# Antibody Fv design against the sulfur carrier protein ThiS

Target, bacterial ThiS: MNIVVNGCERDVPEDVTVADLIKLVGHAPDGRGIAAARNGEVVNRHRWGATAVEEGDRVEILGAVQGG

Starting Fv: VH: EVQLVESGGGLVQPGGSLKLSCAASGFTLGNYWIHWVRQASGKGLEWVGRIERKSNSGATAYAASMRGRLTISRDDSKNTAFLQMNSLKSDDTAMYYCVIEKDTVFDQWGQGTLVTVSS VL: DIVMTQSPLSLSVTPGEPASISCRSSQSLLDDDDGNTLEWYLQKPGQSPQPLIYLVSKRVSGVPDRFSGSGSGTDFTLKIIRVEAEDAGTYYCMQLGPKSETFGQGTRLEIK

A model of the two together, with the target as the first chain:
């Protein structure tokens, strides 16, 4: 499926979660200092792994990313 | 058609064990976190525990009152989740629901399976 | 586990009048990045529970706008502006957290 992550188009598997996307772009091992939103709604940290993304979703991942 | 169907409930003696099943049809259970929630007759809802999707971590969590007596598992190849209950007590008598979490919400509930713990 | 306490436990309301249900947590829910969140559910007689509110105040798709949620810290409220006959049932708050989920004991709403 095709989604937008931090303004960039990406082709990802259909079973991807917000947690998977954070692993893809994030550098914080425990997720501290990272915030995520899907289509403008905040996704609580403890529920990143429960939040599937869908075709055309816009996901924003902000935080302390090493080497950016 | 999307369905969750619980099974494996029944009458069991105190101290006994029982394994409940939750079978999904019409969707892929492996994509979701799965919860078990119980409700004693005429009483409120009580969260029992959960299992995360395996592609993520497969981690489990349990209500403090149930810790040490429960194991939640899943077999995504059979589109089924399980609740193993041990050391059953009379106050474990309840309807047990299988629930999927979608978008942080307990979205789809099964019809429930009744567990009766009585001598 | 976080204990959720609802009040009142039972409420009887005339159609068209407002209703308000309180939910209190044993500890603060919205304290930091690991903050718990709060949801509201309705169980109509003979039915499985259905979600109403998530993230304290956001309505689930298809839920009428007469339902609203509010609160922070330890105190949360579900309000129904104008109660209708179809609103009868038992309302539960639920906290969702990193370690566990917890329901309140329920508030039964009857329509006079």
């Amino acid at each position: 499926m095709n989604i937008v992550v931090n303004g960039c188009e990406r082709d990802v598997p259909e079973d991807v979660t917000v947690a998977d996307l954070i692993k893809l772009v994030g550098h914080a091992p425990d997720g501290r200092g990272i915030a995520a939103a899907r289509n403008g709604e905040v996704v609580n940290r403890h529920r990143w792994g429960a939040t599937a993304v869908e075709e055309g979703d816009r996901v924003e991942i902000l935080g302390a990313v090493q080497g950016g | 058609e999307v369905q969750l169907v619980e099974s494996g409930g029944g009458l069991v003696q105190p101290g006994g064990s029982l394994k409940l099943s939750c079978a999904a049809s019409g969707f892929t259970l492996g994509n979701y976190w799965i919860h078990w929630v119980r409700q004693a007759s005429g009483k409120g809802l009580e969260w029992v525990g959960r299992i995360e999707r395996k592609s993520n971590s497969g981690a489990t969590a349990y209500a403090a009152s149930m810790r040490g007596r429960l194991t939640i598992s899943r077999d995504d190849s059979k589109n089924t989740a399980f609740l193993q209950m041990n050391s059953l007590k009379s106050d474990d008598t309840a309807m047990y629901y299988c629930v999927i979490e979608k978008d942080t919400v307990f979205d789809q509930w099964g019809q429930g399976t009744l567990v009766t713990v009585s001598s | 586990d976080i204990v959720m306490t609802q009040s009142p436990l039972s409420l009887s309301v005339t159609p068209g009048e407002p209703a308000s249900i309180s939910c209190r947590s044993s500890q603060s829910l919205l304290d930091d990045d690991d903050g718990n969140t709060l949801e509201w559910y309705l169980q109509k007689p003979g039915q499985s529970p259905q979600p109403l509110i998530y993230l304290v105040s956001k309505r689930v798709s298809g839920v009428p706008d007469r339902f609203s949620g509010s609160g922070s810290g330890t105190d949360f409220t579900l309000k129904i502006i104008r109660v209708e006959a179809e609103d009868a049932g038992t309302y539960y708050c639920m906290q969702l957290g990193p370690k566990s989920e917890t329901f309140g004991q329920g508030t039964r709403l009857e329509i006079k």

Residues are numbered sequentially along each chain, not by an antibody scheme. Binder residues are labelled heavy-chain or light-chain.

The site centred on ThiS Arg47, which formed salt bridges with Glu101 of both antibody chains, hydrogen-bonded to the backbone of light-chain Gly97, and lay against heavy-chain Trp33 and Thr104 and light-chain Leu96. The heavy chain also reached ThiS Asp15, Thr17, Arg38, Gly49 and Ala50, while the light chain met ThiS Glu41, Arg45 and His46.

Nothing was measured in a lab: all structures and outcomes were computed predictions. Each candidate was made from, and compared with, the best design so far, called the parent.

## The light chain at Asn44 and the heavy chain at Asp15 to Asp20

For light-chain T37L, the predicted binding outlook was neutral. Thr37, in CDR-L1, had only grazed ThiS Asn44. The larger leucine rested against it, but this brought no clear benefit, and the parent was kept.

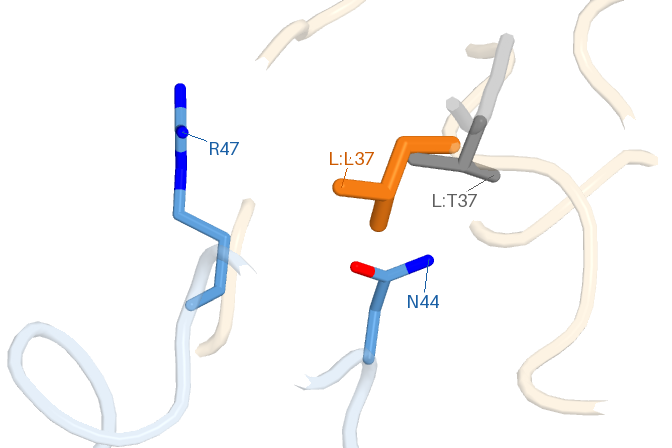
Light-chain T37L beside ThiS Asn44 and Arg47, with the old side chain in gray, the new one in orange and target residues in blue. Throughout, dashed lines are the polar contacts of just the one model drawn; the text counts only contacts that most of the models share.

Light-chain L96Y, in CDR-L3, came in with about the same predicted binding as the parent. Tyrosine kept the leucine's contact with ThiS Arg47 and extended to Asn44. Light-chain Asp34 gained contacts with ThiS Val42, Asn44 and the Arg45 backbone, while light-chain Gly35 lost its backbone hydrogen bond to ThiS His46. Gains and losses may have cancelled, and the substitution was dropped.

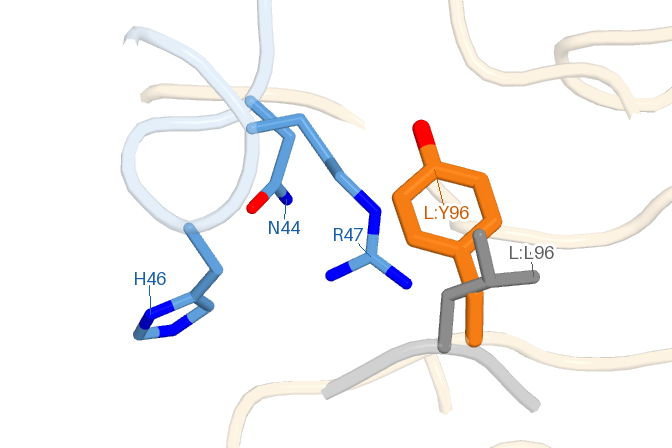
Light-chain L96Y with ThiS Asn44, His46 and Arg47.

The effect of heavy-chain N56Q on predicted binding was neutral. Asn56, in CDR-H2, had lain against ThiS Gly49. Glutamine, one methylene longer, kept that contact and hydrogen-bonded to ThiS Thr17 and Asp20, while heavy-chain Asn31 settled against ThiS Asp15. The new bonds may have done little more than replace bonds to water. The parent stood.

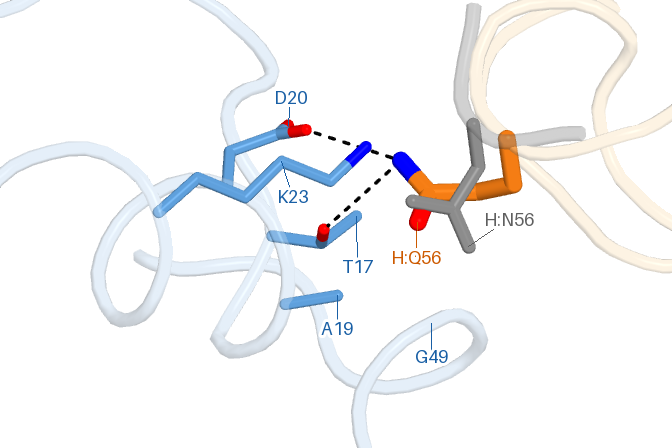
Heavy-chain N56Q near ThiS Thr17, Asp20 and Gly49.

The heavy-chain N31S variant was predicted to bind better. Asn31, in CDR-H1, had made only faint contact with ThiS Asp15, whereas serine formed a hydrogen bond to it. The short side chain probably placed its hydroxyl well for donating to the carboxylate. This candidate became the parent.

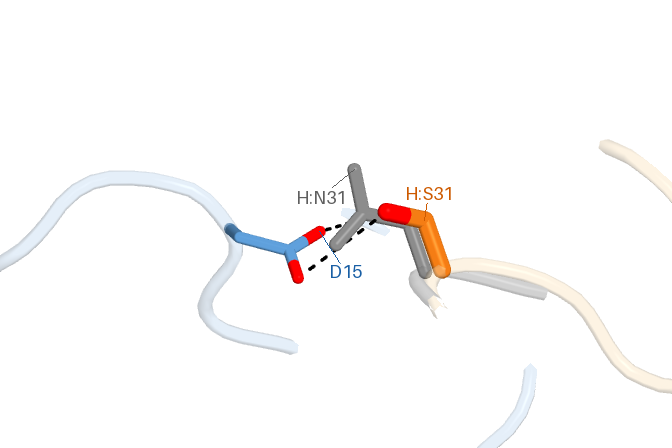
Heavy-chain N31S next to ThiS Asp15.

After heavy-chain S31H/E101D, the Fv was expected to hold ThiS far more loosely than the parent did. The complex could not be modelled reliably, so the new contacts were unknown. Histidine removed the hydroxyl that had bonded to ThiS Asp15, and aspartate shortened the CDR-H3 side chain that had lain along ThiS Arg47 and paired with its charge. Either could have done the damage, and both were discarded.

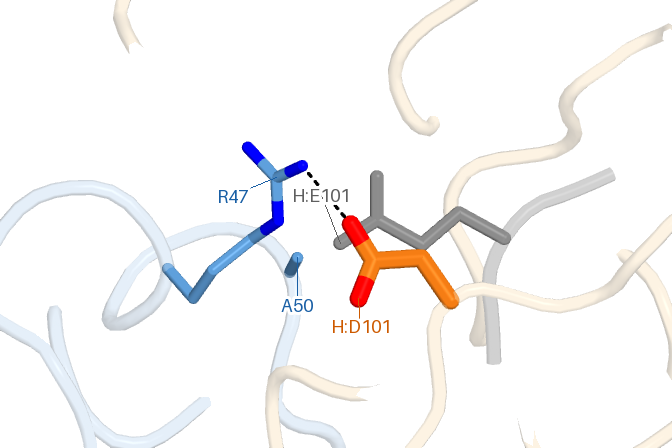
Heavy-chain E101D with ThiS Arg47 and Ala50.

For heavy-chain R53K with light-chain G97I, the predicted outlook was strongly negative, again without a dependable model of the complex. In the parent, Arg53 of CDR-H2 had held ThiS Asp15 by both side chain and backbone and rested on Thr17. Lysine has fewer hydrogen-bond donors for such a role. Isoleucine, meanwhile, added bulk where the CDR-L3 backbone had bonded to ThiS Arg47. The two effects could not be separated, and neither substitution was kept.

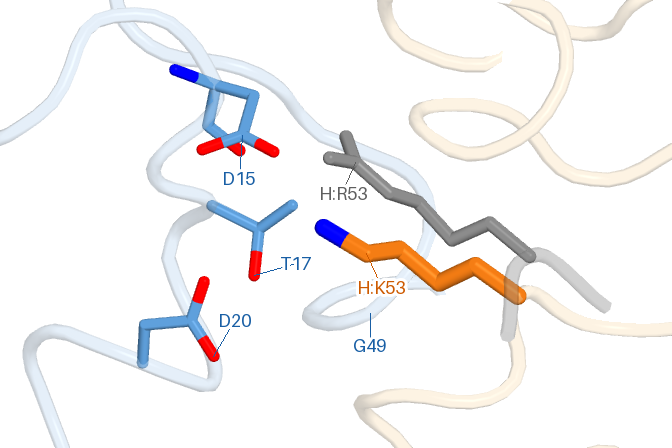
Heavy-chain R53K near ThiS Asp15, Thr17 and Asp20.

## The light chain along Glu41 to Arg47

Light-chain T37I was a predicted improvement on the parent. Where threonine had just brushed ThiS Asn44, isoleucine lay against both Asn44 and His46, and light-chain Leu55 came into contact with ThiS Glu41. Leucine at position 37 had been neutral, so shape probably mattered more than hydrophobicity alone: isoleucine keeps threonine's beta branch while adding nonpolar surface. The substitution was carried forward.

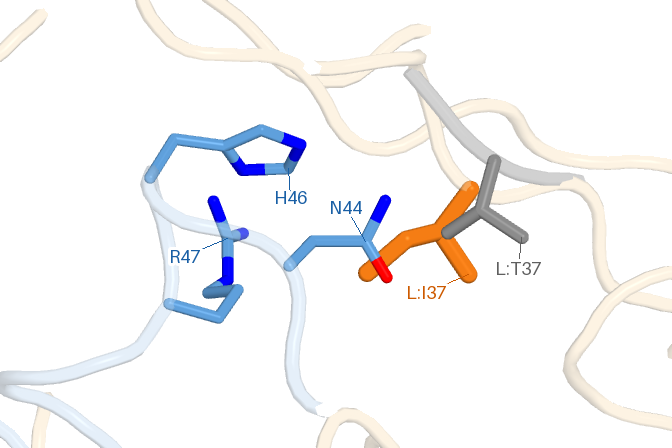
Light-chain T37I with ThiS Asn44, His46 and Arg47.

Light-chain L96Y was tried again on this parent, and its effect was a large reduction in predicted binding. As before, tyrosine touched ThiS Asn44 as well as Arg47, and light-chain Gly35 lost its bond to ThiS His46. This time light-chain Ile37 also lost its contact with His46. The ring may have competed with the isoleucine for space, which would explain why a substitution tolerated alongside threonine had become costly. Leu96 stayed.

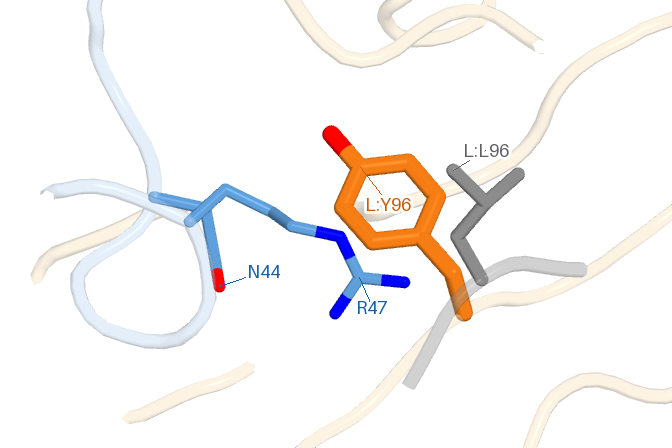
Light-chain L96Y beside ThiS Asn44 and Arg47.

For the light-chain Y54R/L55M variant, the interface was modelled as binding better. Tyr54, a framework residue, had touched and hydrogen-bonded to ThiS Glu41, and arginine replaced this with a salt bridge. Methionine, in CDR-L2, lay against Glu41 as leucine had. Elsewhere, heavy-chain Asn56 gained a hydrogen bond to ThiS Thr17, and light-chain Asp34 recovered a salt bridge to ThiS Arg45 seen in the starting design. Charge pairing at Glu41 was a plausible cause, but neither substitution was tried alone. Both entered the parent.

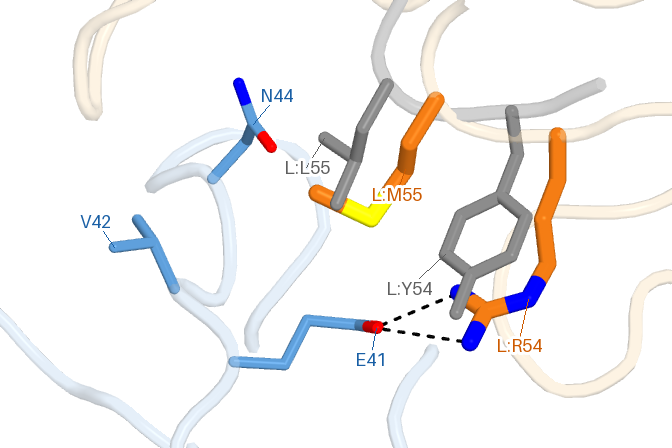
Light-chain Y54R/L55M with ThiS Glu41, Val42 and Asn44.

## Both chains around Arg47

After heavy-chain T104S with light-chain G35R, the Fv was predicted to hold ThiS about as tightly as the parent did. Without threonine's methyl group, position 104 in CDR-H3 went from resting on ThiS Arg47 to skimming Arg47 and Thr51. Arg35, in CDR-L1, kept the glycine's hydrogen bonds to ThiS Asn44 and His46, presumably because they came from the loop's backbone. The pair was not adopted.

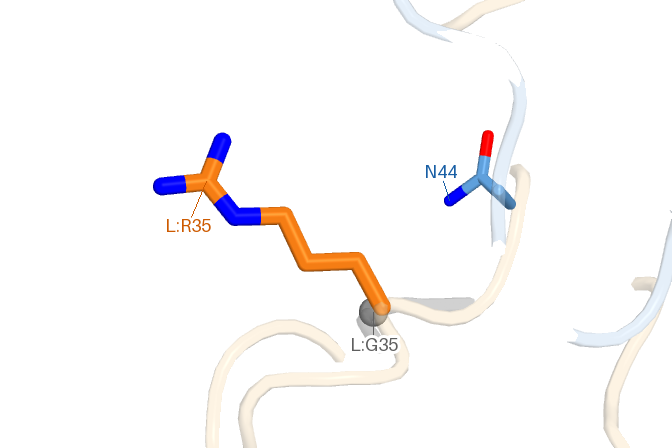
Light-chain G35R next to ThiS Asn44.

For heavy-chain R50D/N56Y, both in CDR-H2, the computed binding outlook was strongly negative. Arg50 had sat close to the like charge of ThiS Arg47, but aspartate formed no lasting contact with the target in its place. Tyrosine lay against ThiS Ala19 and Gly49 and gave up the asparagine's hydrogen bonds to Thr17 and Asp20. Those bonds may have mattered, or Arg50 may have supported neighbouring binder residues. The parent was retained.

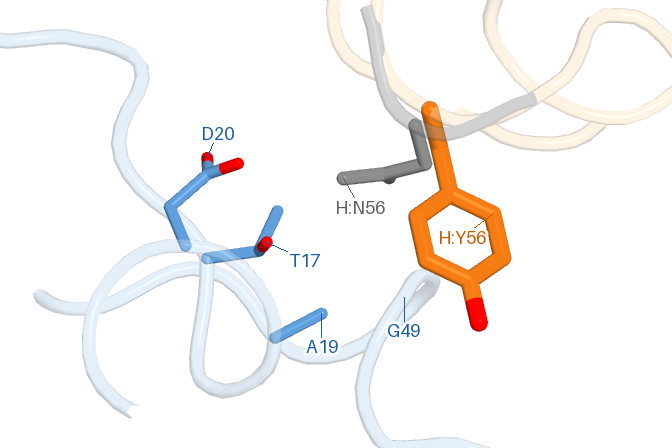
Heavy-chain N56Y among ThiS Thr17, Ala19, Asp20 and Gly49.

Heavy-chain T104S alone brought no clear change in predicted binding. Serine again made weaker contact with ThiS Arg47 than threonine had, and light-chain Asp33 lost a salt bridge to ThiS Arg45. The methyl group appeared dispensable, but removing it offered no advantage, so Thr104 remained.

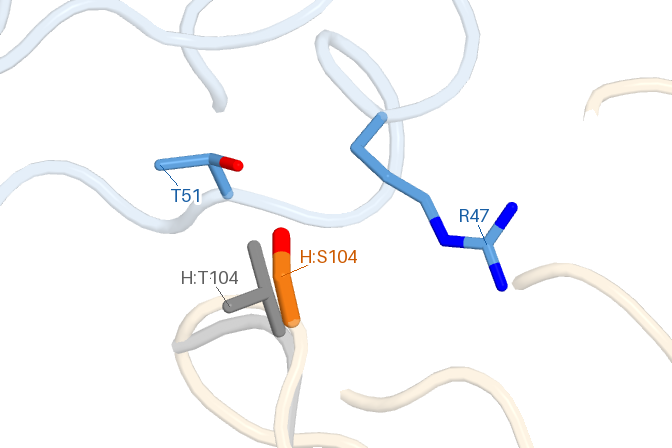
Heavy-chain T104S with ThiS Arg47 and Thr51.

The effect of light-chain G97I, judged against the parent, was a reduction in predicted binding. The glycine's backbone bond to ThiS Arg47 disappeared, and isoleucine found no stable partner. CDR-L1 also lost backbone bonds, from light-chain Asp33 to ThiS Arg45 and from light-chain Gly35 to ThiS Asn44 and His46, although light-chain Asp34 picked up contacts with Asn44 and Arg45. A bulky side chain probably disturbed how both loops sat on the target. The candidate was set aside.

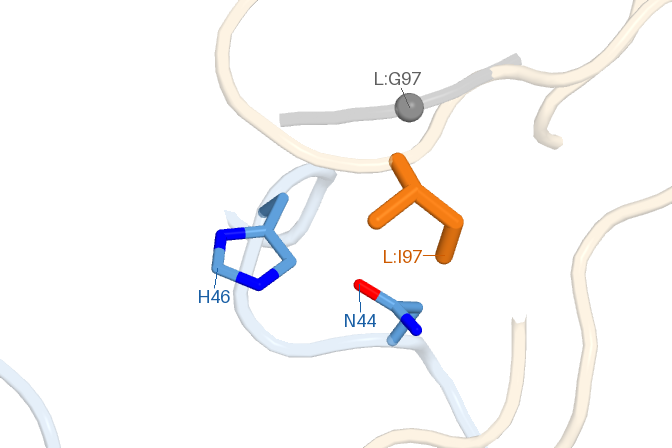
Light-chain G97I near ThiS Asn44 and His46.

## The light-chain loops at Glu41 and His46

The light-chain K58I variant was predicted to bind much like the parent. Lys58, in CDR-L2, had lain against ThiS Glu41 and formed a salt bridge with it. Isoleucine scarcely reached Glu41, and light-chain Met55 lost its contact there too. Light-chain Arg54 may have supplied enough positive charge by itself. Lysine was kept.

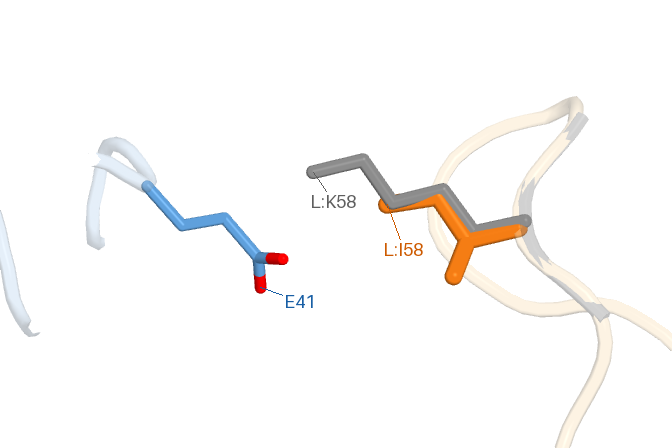
Light-chain K58I beside ThiS Glu41.

After light-chain P98N, the Fv was expected to hold the target about as tightly as before. Proline, in CDR-L3, had rested on ThiS His46, and asparagine did the same, suggesting that this contact did not depend on the rigid ring. The parent was unchanged.

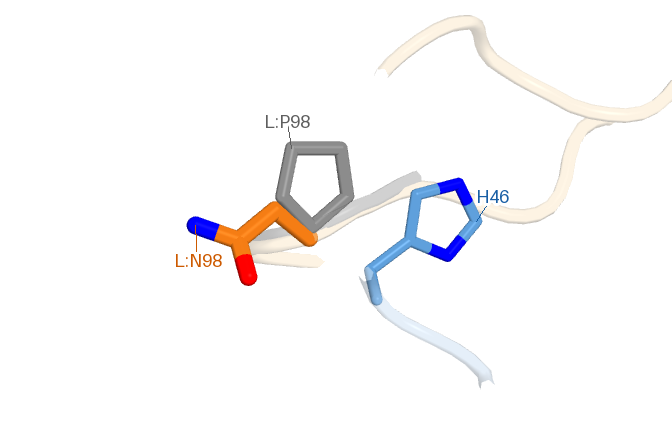
Light-chain P98N next to ThiS His46.

For light-chain I37Y, the predicted outlook was neutral. Tyrosine kept the isoleucine's contacts with ThiS Asn44 and His46, reached Arg47 and hydrogen-bonded to the Asn44 backbone. Light-chain Asp31 and Asp33 also gained contacts with Asn44. However, Asp33 traded its salt bridge and backbone pairing with ThiS Arg45 for a different hydrogen bond, and heavy-chain Thr104 lost contact with ThiS Arg47. The exchange seemed roughly even, and Ile37 stayed.

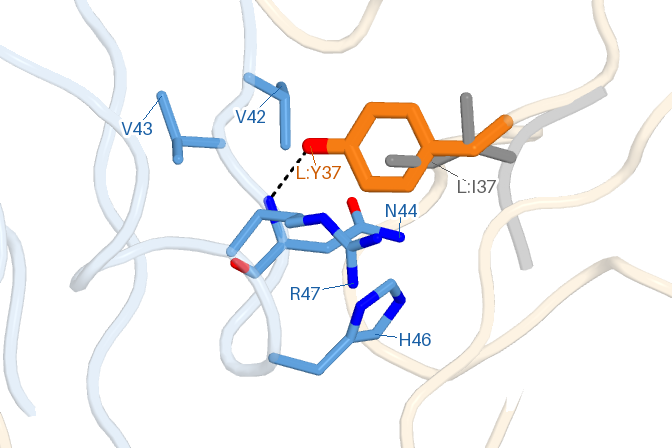
Light-chain I37Y with ThiS Asn44, His46 and Arg47.

Light-chain G97K was a predicted regression from the parent. Lysine only grazed ThiS His46, and the backbone bond to Arg47 was gone. So were the backbone bonds from light-chain Asp33 and Gly35 to ThiS Arg45 and His46, and the contact of heavy-chain Thr104 with Arg47. Heavy-chain Lys102 gained a salt bridge to ThiS Glu54, and light-chain Asp34 met ThiS Asn44 and Arg45, apparently without making up the loss. Two very different side chains had now done similar harm, which pointed to a need for glycine's small size or flexibility. Gly97 was retained.

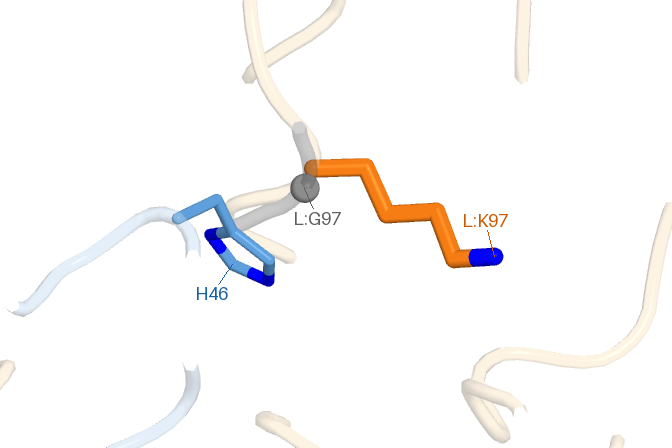
Light-chain G97K near ThiS His46.

The effect of light-chain L96Y/P98V was a large reduction in predicted binding. Tyrosine still lay against ThiS Arg47 and valine against His46, as their predecessors had. The losses were elsewhere: heavy-chain Asn56 no longer bonded to ThiS Thr17, and light-chain Asp33 lost its backbone bond and salt bridge to ThiS Arg45. Tyrosine's earlier result alongside Ile37 made it a suspect, but valine was never tried alone and could have contributed. Neither was kept.

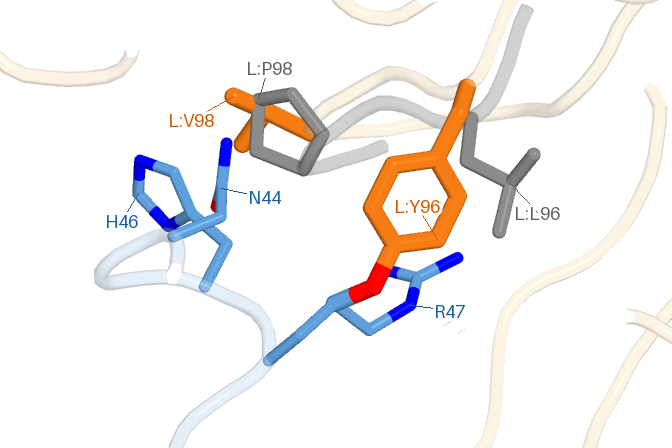
Light-chain L96Y/P98V with ThiS Asn44, His46 and Arg47.

## The whole interface

The best design carried heavy-chain N31S and light-chain T37I/Y54R/L55M. It was predicted to bind far better than the starting Fv, with moderate confidence in the modelled interface.

Final Fv: VH: EVQLVESGGGLVQPGGSLKLSCAASGFTLGSYWIHWVRQASGKGLEWVGRIERKSNSGATAYAASMRGRLTISRDDSKNTAFLQMNSLKSDDTAMYYCVIEKDTVFDQWGQGTLVTVSS VL: DIVMTQSPLSLSVTPGEPASISCRSSQSLLDDDDGNILEWYLQKPGQSPQPLIRMVSKRVSGVPDRFSGSGSGTDFTLKIIRVEAEDAGTYYCMQLGPKSETFGQGTRLEIK

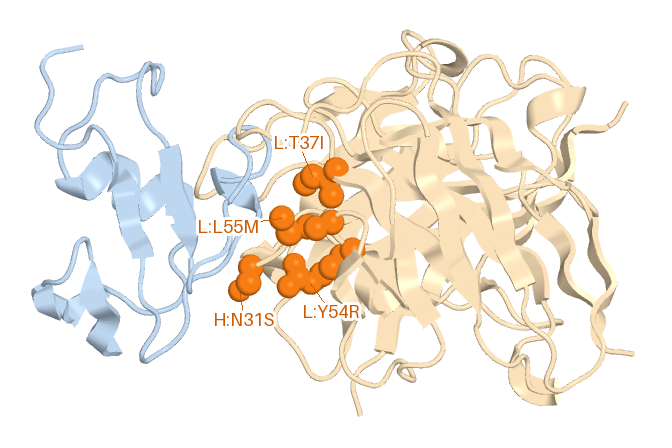
The final complex, with ThiS in pale blue, the Fv in pale orange and the side chains that differ from the start as orange spheres.

The predictions favoured a binder that surrounded ThiS Arg47 with a glutamate at position 101 of each chain, packing from heavy-chain Trp33 and light-chain Leu96, and the backbone of light-chain Gly97. Along ThiS Asn44 to His46, they favoured a branched, nonpolar isoleucine at light-chain 37, with tyrosine about as good, backed by CDR-L1 backbone bonds and aspartates facing Arg45. At ThiS Asp15 they preferred a small hydroxyl at heavy-chain 31, alongside heavy-chain Arg53. At ThiS Glu41 they preferred a positive arginine and a flexible methionine together at light-chain 54 and 55.

Heavy-chain T104S and N56Q and light-chain K58I and P98N were tolerated without gain. The predictions argued against bulky replacements for light-chain Gly97, and against tyrosine at light-chain 96 once Ile37 was present. Shortening heavy-chain Glu101, replacing heavy-chain Arg50 or Arg53, and placing rings at heavy-chain 31 or 56 also called for caution, although each was seen only in a double substitution.